Substitutions in a minibinder against a Bosea DUF4304 protein

The starting design, a 65-residue minibinder, laid three strands and a helix against a DUF4304 domain-containing protein from an unclassified Bosea. All structures and effects on binding were computed by a structure prediction model, not measured.

Target: MTTARQIRQLFAPLLAENPDIVLRKNYIYLKPVSHVHRCIGIGRSGGRDAFIVRAAVNFTFNLSGALWEWPLGIRGYGWRWSDPDMPGLFKRLVDQELTQLRALTTLEAFAKFASRDMTFMTSPLYGHKDCQLRVDIALGNLDKALVDCRELDRLRGPPPHTEYFAQLWSRVVDPALPLLERRDVSGLTNLLREWQATYIEVTGLGLSFKPTPFPLELAAGP

Starting binder: KLKYYIEFLKDGKIIYVDDRESDLPSNFLEDRDDLEDEAKEHLKEKYGADFDDPGAKINVFIFLK

In silico complex, binder last:
């Protein structure tokens, strides 16, 4: 079984070489955290000797813990604690992925990256239009955000919606739509800040969080 | 309690969905594997979901409160 000691020991060389990463239990993340949360983590697999390695990104004003996530590895290679070559391979692959993740510092870069097809994005409402709407608001793409928000409002309806999806409309569409129709930049900024505060609190990122203006605020001018 | 939404997929198509709650302490990144295990056991028990099927996949979406 993967242990906290195994995880700390495996990440130790990376932590020593990279002052911009923080280890939280089984995940490292890049600091500072502003609009994008960028992580690499270790997960359990079948058996005590096996584990998996995942990279993940998210925007820090998402109402869901869903992440754009992908495994790290080489085809045909299984991560095993008992493999004497594993630590070297782990360090090499994680170093490579950190370089890619460091490029995702801006919300614009995240939005371009997230447009790629990711397997956990299979829900019609959850993975695409919901996330697109919130990112477009934050980017100041208010014409597109209004179109998408109206489309989500029209898709509102009875089951198979779970309680989870009902909150999409009450927490995102209902508060955002009138603000988008009025082009209320201050109201939209406050809404984004509320969503972000929840994300930072729940994920425990407060010590690494660097509040930064959304592009929406910069485009509006004085 | 931590609320989450689960999807069981086969060959990219959603077959089952459910809402769930968990008593696990929740930083969702740190508790991901435990939540996934709970979700798999639930789907096996309720729907007979077959996770040995090579086309099978589970998605777990945590609602942030």
């Amino acid at each position: 079984m993967t242990t906290a000691r195994q995880i700390r020991q495996l990440f130790a060389p990376l932590l020593a070489e990279n002052p911009d990463i923080v280890l939280r239990k089984n995940y490292i993340y890049l600091k500072p955290v502003s609009h994008v949360h960028r992580c690499i983590g270790i997960g359990r697999s079948g058996g005590r000797d096996a584990f998996i390695v995942r990279a993940a990104v998210n925007f820090t004003f998402n109402l869901s813990g869903a992440l754009w996530e992908w495994p790290l590895g080489i085809r045909g290679y299984g991560w095993r604690w008992s493999d004497p070559d594993m630590p070297g391979l782990f360090k090499r692959l994680v170093d490579q992925e950190l370089t890619q993740l460091r490029a995702l510092t801006t919300l614009e870069a995240f939005a371009k990256f997230a447009s790629r097809d990711m397997t956990f994005m299979t829900s019609p409402l959850y993975g695409h239009k919901d996330c697109q709407l919130r990112v477009d608001i934050a980017l100041g793409n208010l014409d597109k955000a209004l179109v998408d928000c109206r489309e989500l409002d029209r898709l509102r309806g009875p089951p198979p919606h779970t309680e989870y999806f009902a909150q999409l409309w009450s927490r995102v569409v209902d508060p955002a739509l009138p603000l988008l129709e009025r082009r209320d930049v201050s109201g939209l900024t406050n809404l984004l800040r509320e969503w972000q505060a929840t994300y930072i609190e729940v994920t425990g990122l407060g010590l690494s969080f660097k509040p930064t203006p959304f592009p929406l605020e910069l485009a509006a001018g004085p | 309690k931590l609320k989450y939404y689960i999807e069981f997929l086969k060959d990219g198509k959603i077959i089952y969905v459910d809402d769930r709650e968990s008593d696990l302490p929740s930083n969702f990144l740190e508790d991901r594997d435990d939540l996934e295990d709970e979700a798999k056991e639930h789907l096996k028990e309720k729907y007979g979901a077959d996770f040995d099927d090579p086309g099978a996949k589970i998605n777990v979406f945590i609602f942030l409160k």

The binder's strands met the target around Y164, and its third strand paired with the target backbone at G65. Its helix faced the target's basic R24, K25, R44 and R54. Each variant was compared with the baseline, the best design up to then. Substitution positions always refer to the binder.

1. The first variant combined E to K at position 7, D to N at 19, D to N at 37 and F to L at 63. The old residues respectively grazed target S123, hydrogen-bonded to the target E163 backbone, formed a salt bridge with target R44 and rested on target Y164. It ranked far lower, with no reliable pose. Removing acids opposite a partly basic surface may have hurt.

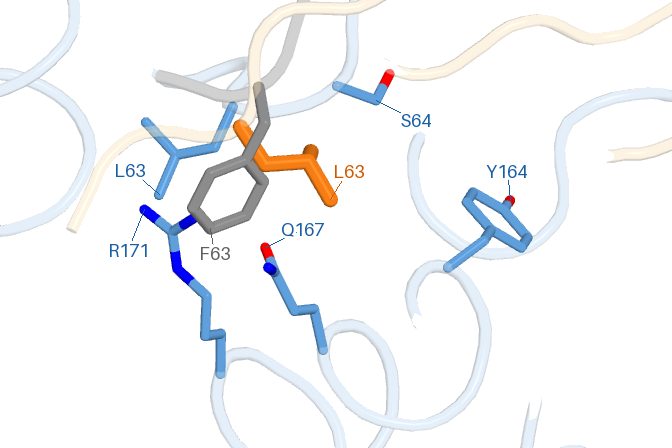
F to L at 63 near target Y164, Q167 and R171, with the old side chain gray, the new one orange and target residues blue. Throughout, dashed lines are the polar contacts of just the one model drawn; a bond that most other predictions lack is treated as absent in the text.

2. Next came L to Q at position 9, F to H at 28, E to H at 30 and K to I at 65. Binder F28 had lain against target G65, L67 and T203, and binder E30 had paired with target R24 and K25; the others made glancing contact. Binding was predicted to be worse, and the placement was uncertain. Lost nonpolar packing or charge pairing could explain it.

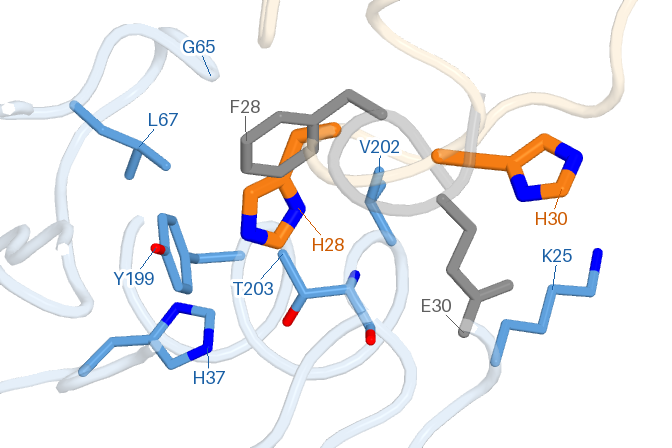
E to H at 30 and F to H at 28, laid onto the earlier pose near target K25, G65 and L67.

3. E to Q at position 36, which skimmed target R54, accompanied I to M at 62, whose backbone bonded to target G65. The rank was essentially unchanged. Methionine kept that bond, as expected of a main-chain interaction, and glutamine found no stable partner.

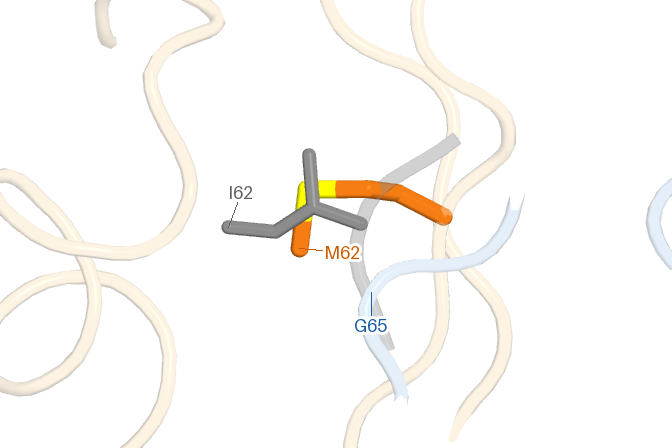
I to M at 62 beside target G65.

4. Y to H at position 5 replaced a ring nestled against target T162, Y164 and F165, alongside E to A at the peripheral position 36. The pair was predicted to be very harmful, and no convincing pose emerged. The smaller, more polar histidine probably suited that aromatic patch poorly.

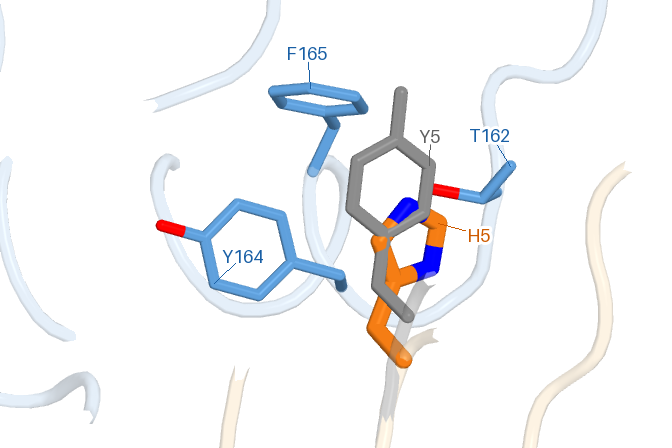
Y to H at 5 with target T162, Y164 and F165.

5. This variant carried I to L at position 15, which had no lasting contact, and F to Y at 28, against target G65, L67 and T203. It was predicted to be harmless. Tyrosine preserved the packing and hydrogen-bonded to target Y199, suggesting room for a hydroxyl but little reward.

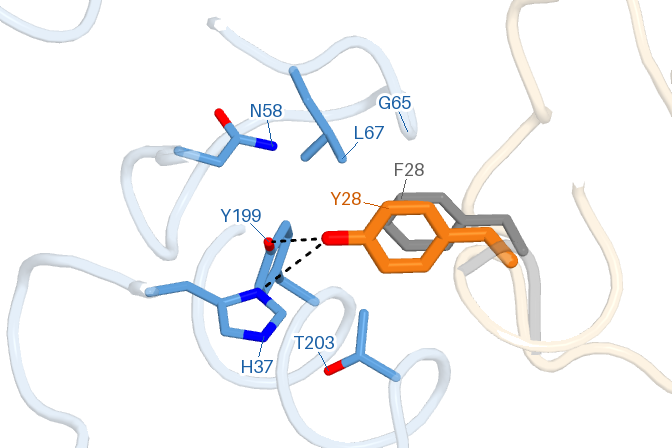
F to Y at 28 among target G65, L67, Y199 and T203.

6. The substitutions were I to V at position 14, D to E at 19, F to I at 61 and K to N at 65. Binder D19 had touched target T162 and E163, and binder F61 target A66, Y126 and Y164; the others were marginal. Predicted binding stayed about level. Glutamate bonded to the target Y164 backbone, isoleucine retained Y164, and asparagine bonded to target R171, perhaps offsetting lost packing.

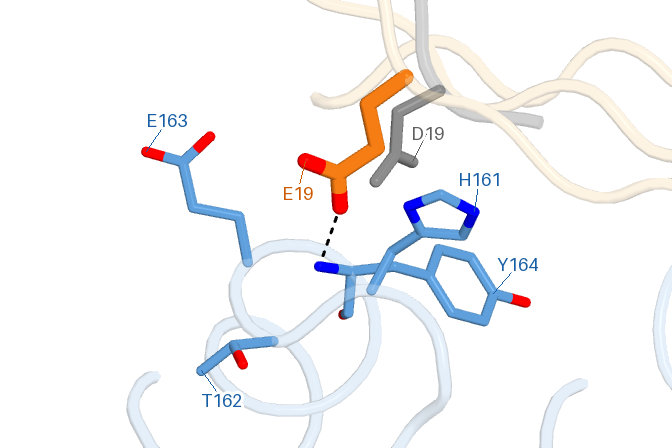
D to E at 19 beside target T162, E163 and Y164.

7. K to M at position 3 and V to F at 17 joined P to S at 25 and F to L at 63. The lysine had paired with target E163, the valine touched target T162 and the phenylalanine target Y164; the proline had no steady partner. This variant ranked far higher and became the baseline. Methionine covered target E163, Y164 and Q167, the new phenylalanine reached target P160, and leucine added target Q167 and L168. Broader nonpolar coverage probably outweighed the lost salt bridge. The same leucine had appeared in variant 1, so its company evidently mattered.

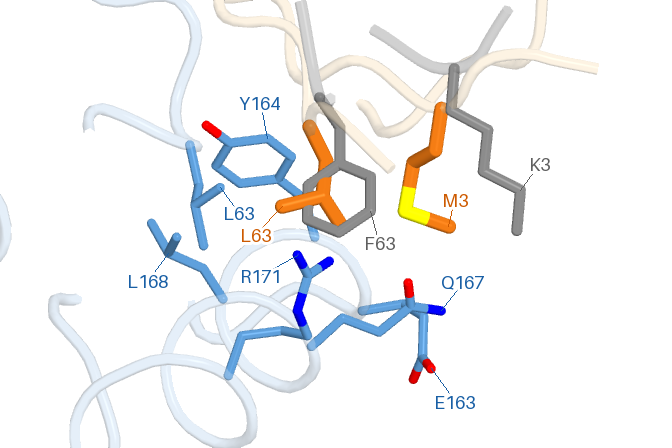
F to L at 63 and K to M at 3 against target E163, Y164, Q167 and L168.

8. On that baseline came F to M at position 17, D to Q at 19, E to K at 30 and L to Y at 64. The old residues respectively engaged target P160 and T162, T162 through Y164, R24 and K25, and L63 and Y199. Predicted binding fell sharply. Methionine and glutamine both lost target T162, while lysine gave up the salt bridges and approached target R44, a likely repulsion. Tyrosine added contacts without rescuing the variant.

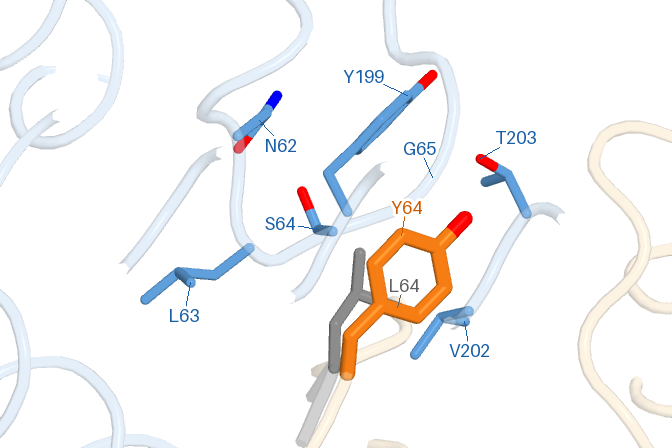
L to Y at 64 near target L63, G65, Y199 and V202.

9. Y to F at position 5, S to D at 26, F to Y at 61 and L to I at 64 altered residues touching, respectively, the target's Y164 patch, V202, A66 and H128, and L63 and Y199. The variant ranked lower. Phenylalanine lost target P160, aspartate lost V202, and tyrosine turned toward target M121 and S123. Isoleucine kept the leucine's contacts, so the cost may have lain elsewhere.

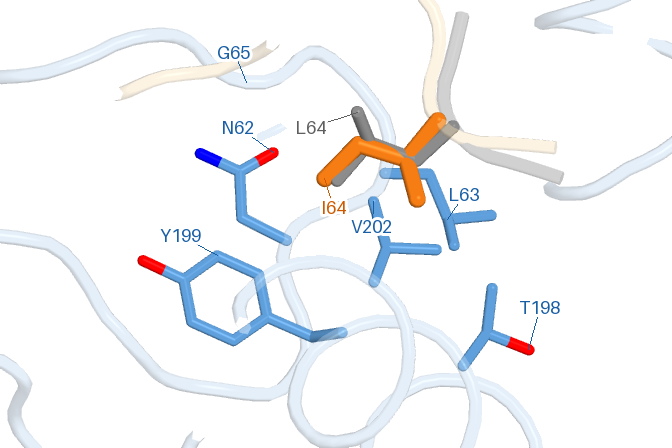
L to I at 64 near target L63, Y199 and V202.

10. Y to F at position 4, which only brushed target Y164, was paired with L to N at 63, which spanned target Y164, Q167 and L168. The result was predicted to bind worse. Asparagine retained only Y164, and binder M3 lost target Q167. A polar amide probably covered this helix less well.

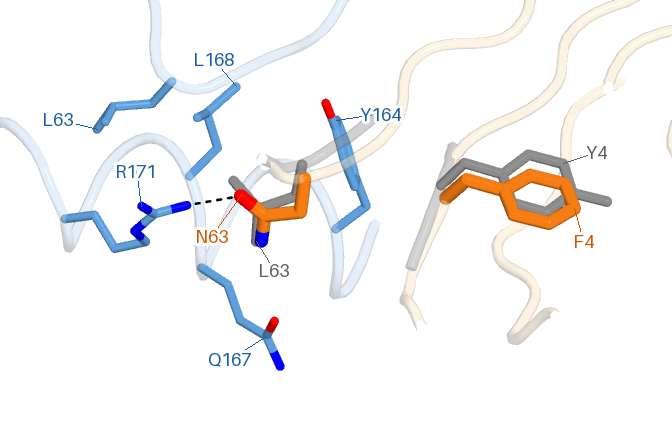
L to N at 63 and Y to F at 4 near target Y164, Q167 and L168.

11. L to I at position 63, on the same target helix, came with E to Q at 30, the partner of target R24 and K25. Together they were predicted to be strongly harmful. Isoleucine lost target Q167 and L168, perhaps because it branches nearer the backbone, and neutral glutamine traded the salt bridges for contact with target N26.

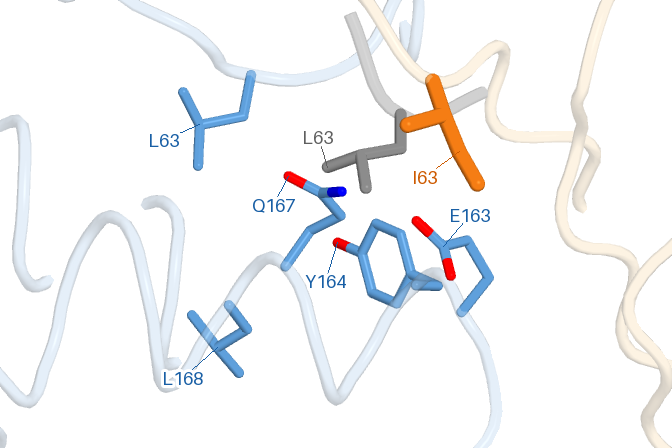
L to I at 63 beside target E163, Y164, Q167 and L168.

12. F to L at position 61 and I to P at 62 changed neighbors in the third strand. The phenylalanine had touched target A66, H128 and Y164, and the isoleucine's backbone had bonded to target G65. The pair was predicted to be helpful and was carried forward. Leucine kept A66 and Y164; proline kept the G65 bond, nestled against that glycine and accepted a hydrogen bond from Y164. Proline may have stiffened the strand in a suitable shape.

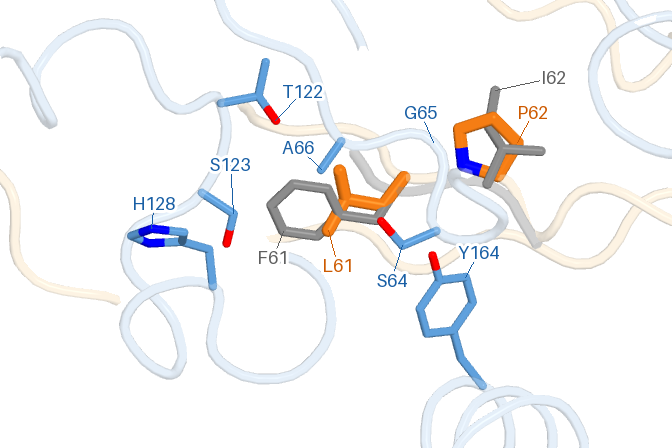
F to L at 61 and I to P at 62 near target G65, A66, H128 and Y164.

13. This variant made F to S at position 28, L to H at 29, R to E at 32 and P to I at 62. The old residues respectively met target G65 and L67, Y27, R54 and E69, and G65 and Y164. It ranked lower. Serine shed the ring's packing and isoleucine the Y164 bond, both plausible costs. Histidine kept Y27, while glutamate paired with R54 but sat near the like-charged E69.

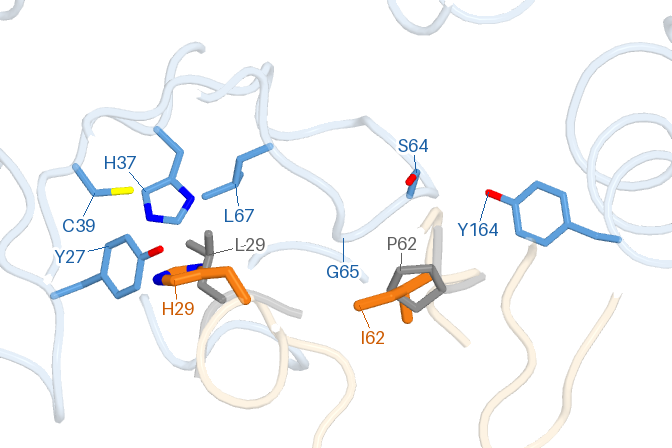
L to H at 29 and P to I at 62 with target Y27, G65, L67 and Y164.

14. N to D at position 27, L to D at 29 and E to D at 30 accompanied L to F at 61. These sites had contacted target T203, Y27, R24 and K25, and A66 and Y164, respectively. Binding was predicted to be much worse. Each aspartate paired with target R24, K25 or both, and phenylalanine kept the leucine's partners. The contacts did not explain the drop, although clustered acids may be costly to shield from water.

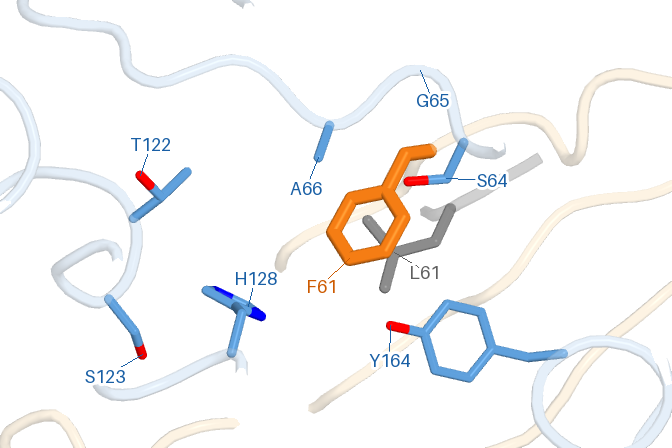
L to F at 61 near target S64, A66 and Y164.

15. L to D at position 29, against target Y27, was combined with L to Y at 64, against target L63, Y199 and V202. The rank dropped steeply. Tyrosine touched more of the target, but the pose shifted and binder M3 lost target Y164 and Q167. The ring may have been too bulky, or the aspartate ill suited to Y27.

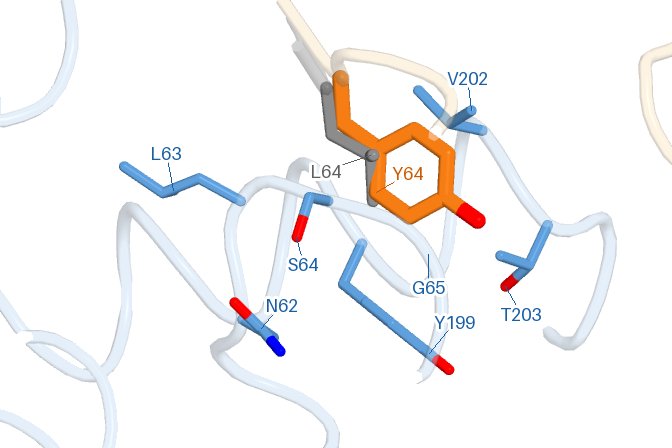
L to Y at 64 among target L63, S64, Y199, V202 and T203.

16. R to W at position 32 replaced the partner of target E69, and L to H at 64 replaced the leucine against target L63, Y199 and V202. They were predicted to be harmful. Tryptophan traded the salt bridge for contact with target M121, and histidine lost Y199; either could have been responsible.

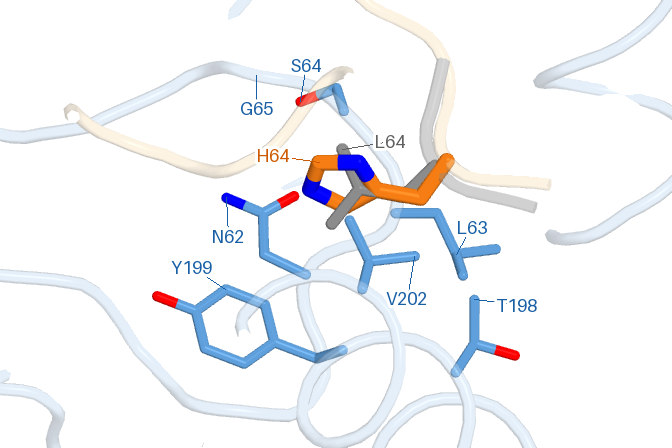
L to H at 64 near target L63, Y199 and V202.

17. I to A at position 14 shortened a residue touching target L125, while D to N at 19 altered one hydrogen-bonded to target T162 and the E163 and Y164 backbone. The variant ranked lower. Alanine lost its contact and asparagine kept only the Y164 bond, suggesting that a carboxylate better suits these backbone amides.

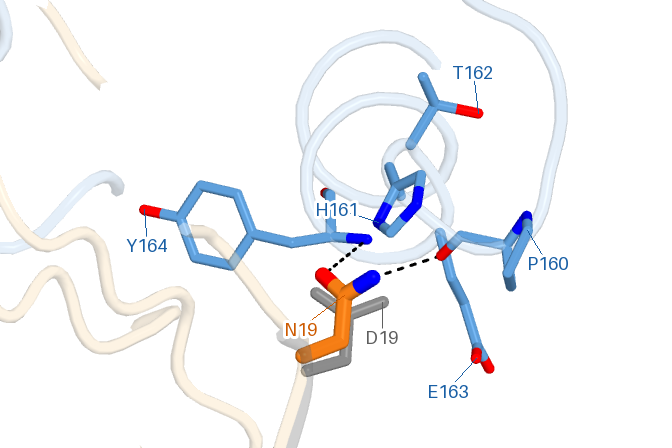
D to N at 19 beside target T162, E163 and Y164.

The best design was variant 12, which included the substitutions of variant 7. It ranked far above the start, with a confidently predicted interface.

Final binder: KLMYYIEFLKDGKIIYFDDRESDLSSNFLEDRDDLEDEAKEHLKEKYGADFDDPGAKINVLPLLK

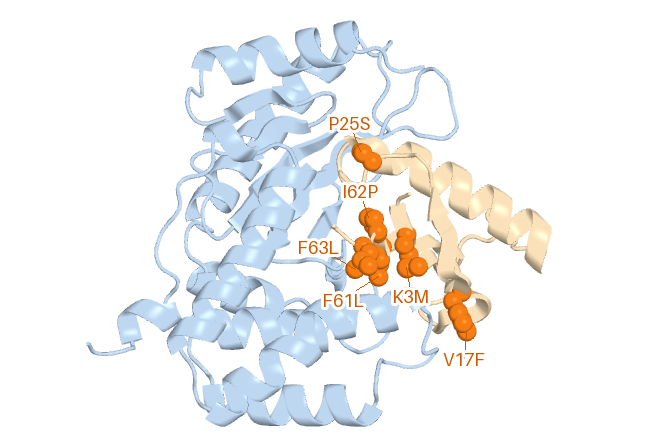
The final complex, target pale blue and binder pale orange, with side chains that differ from the start as orange spheres.

Because substitutions always came in groups, preferences at single positions remain inferences. The predictions favored nonpolar coverage of target P160 through L168 by binder M3, Y5, F17, L61 and L63, with an acid at binder 19 to accept hydrogen bonds. They favored proline at binder 62 against target G65, and leucine at 64 against target L63, Y199 and V202. Nearby, the binder did best with phenylalanine or tyrosine at 28 and leucine at 29. On the charged side, it kept E30 facing target R24, R32 facing target E69, and D34 and D37 facing target R44.

The predictions argued against amides at binder 19, any tested replacement of E30 or L64, histidine at 5, aspartate at 29, and asparagine or isoleucine at 63. Extra salt bridges or bulkier side chains did not by themselves ensure better predicted binding.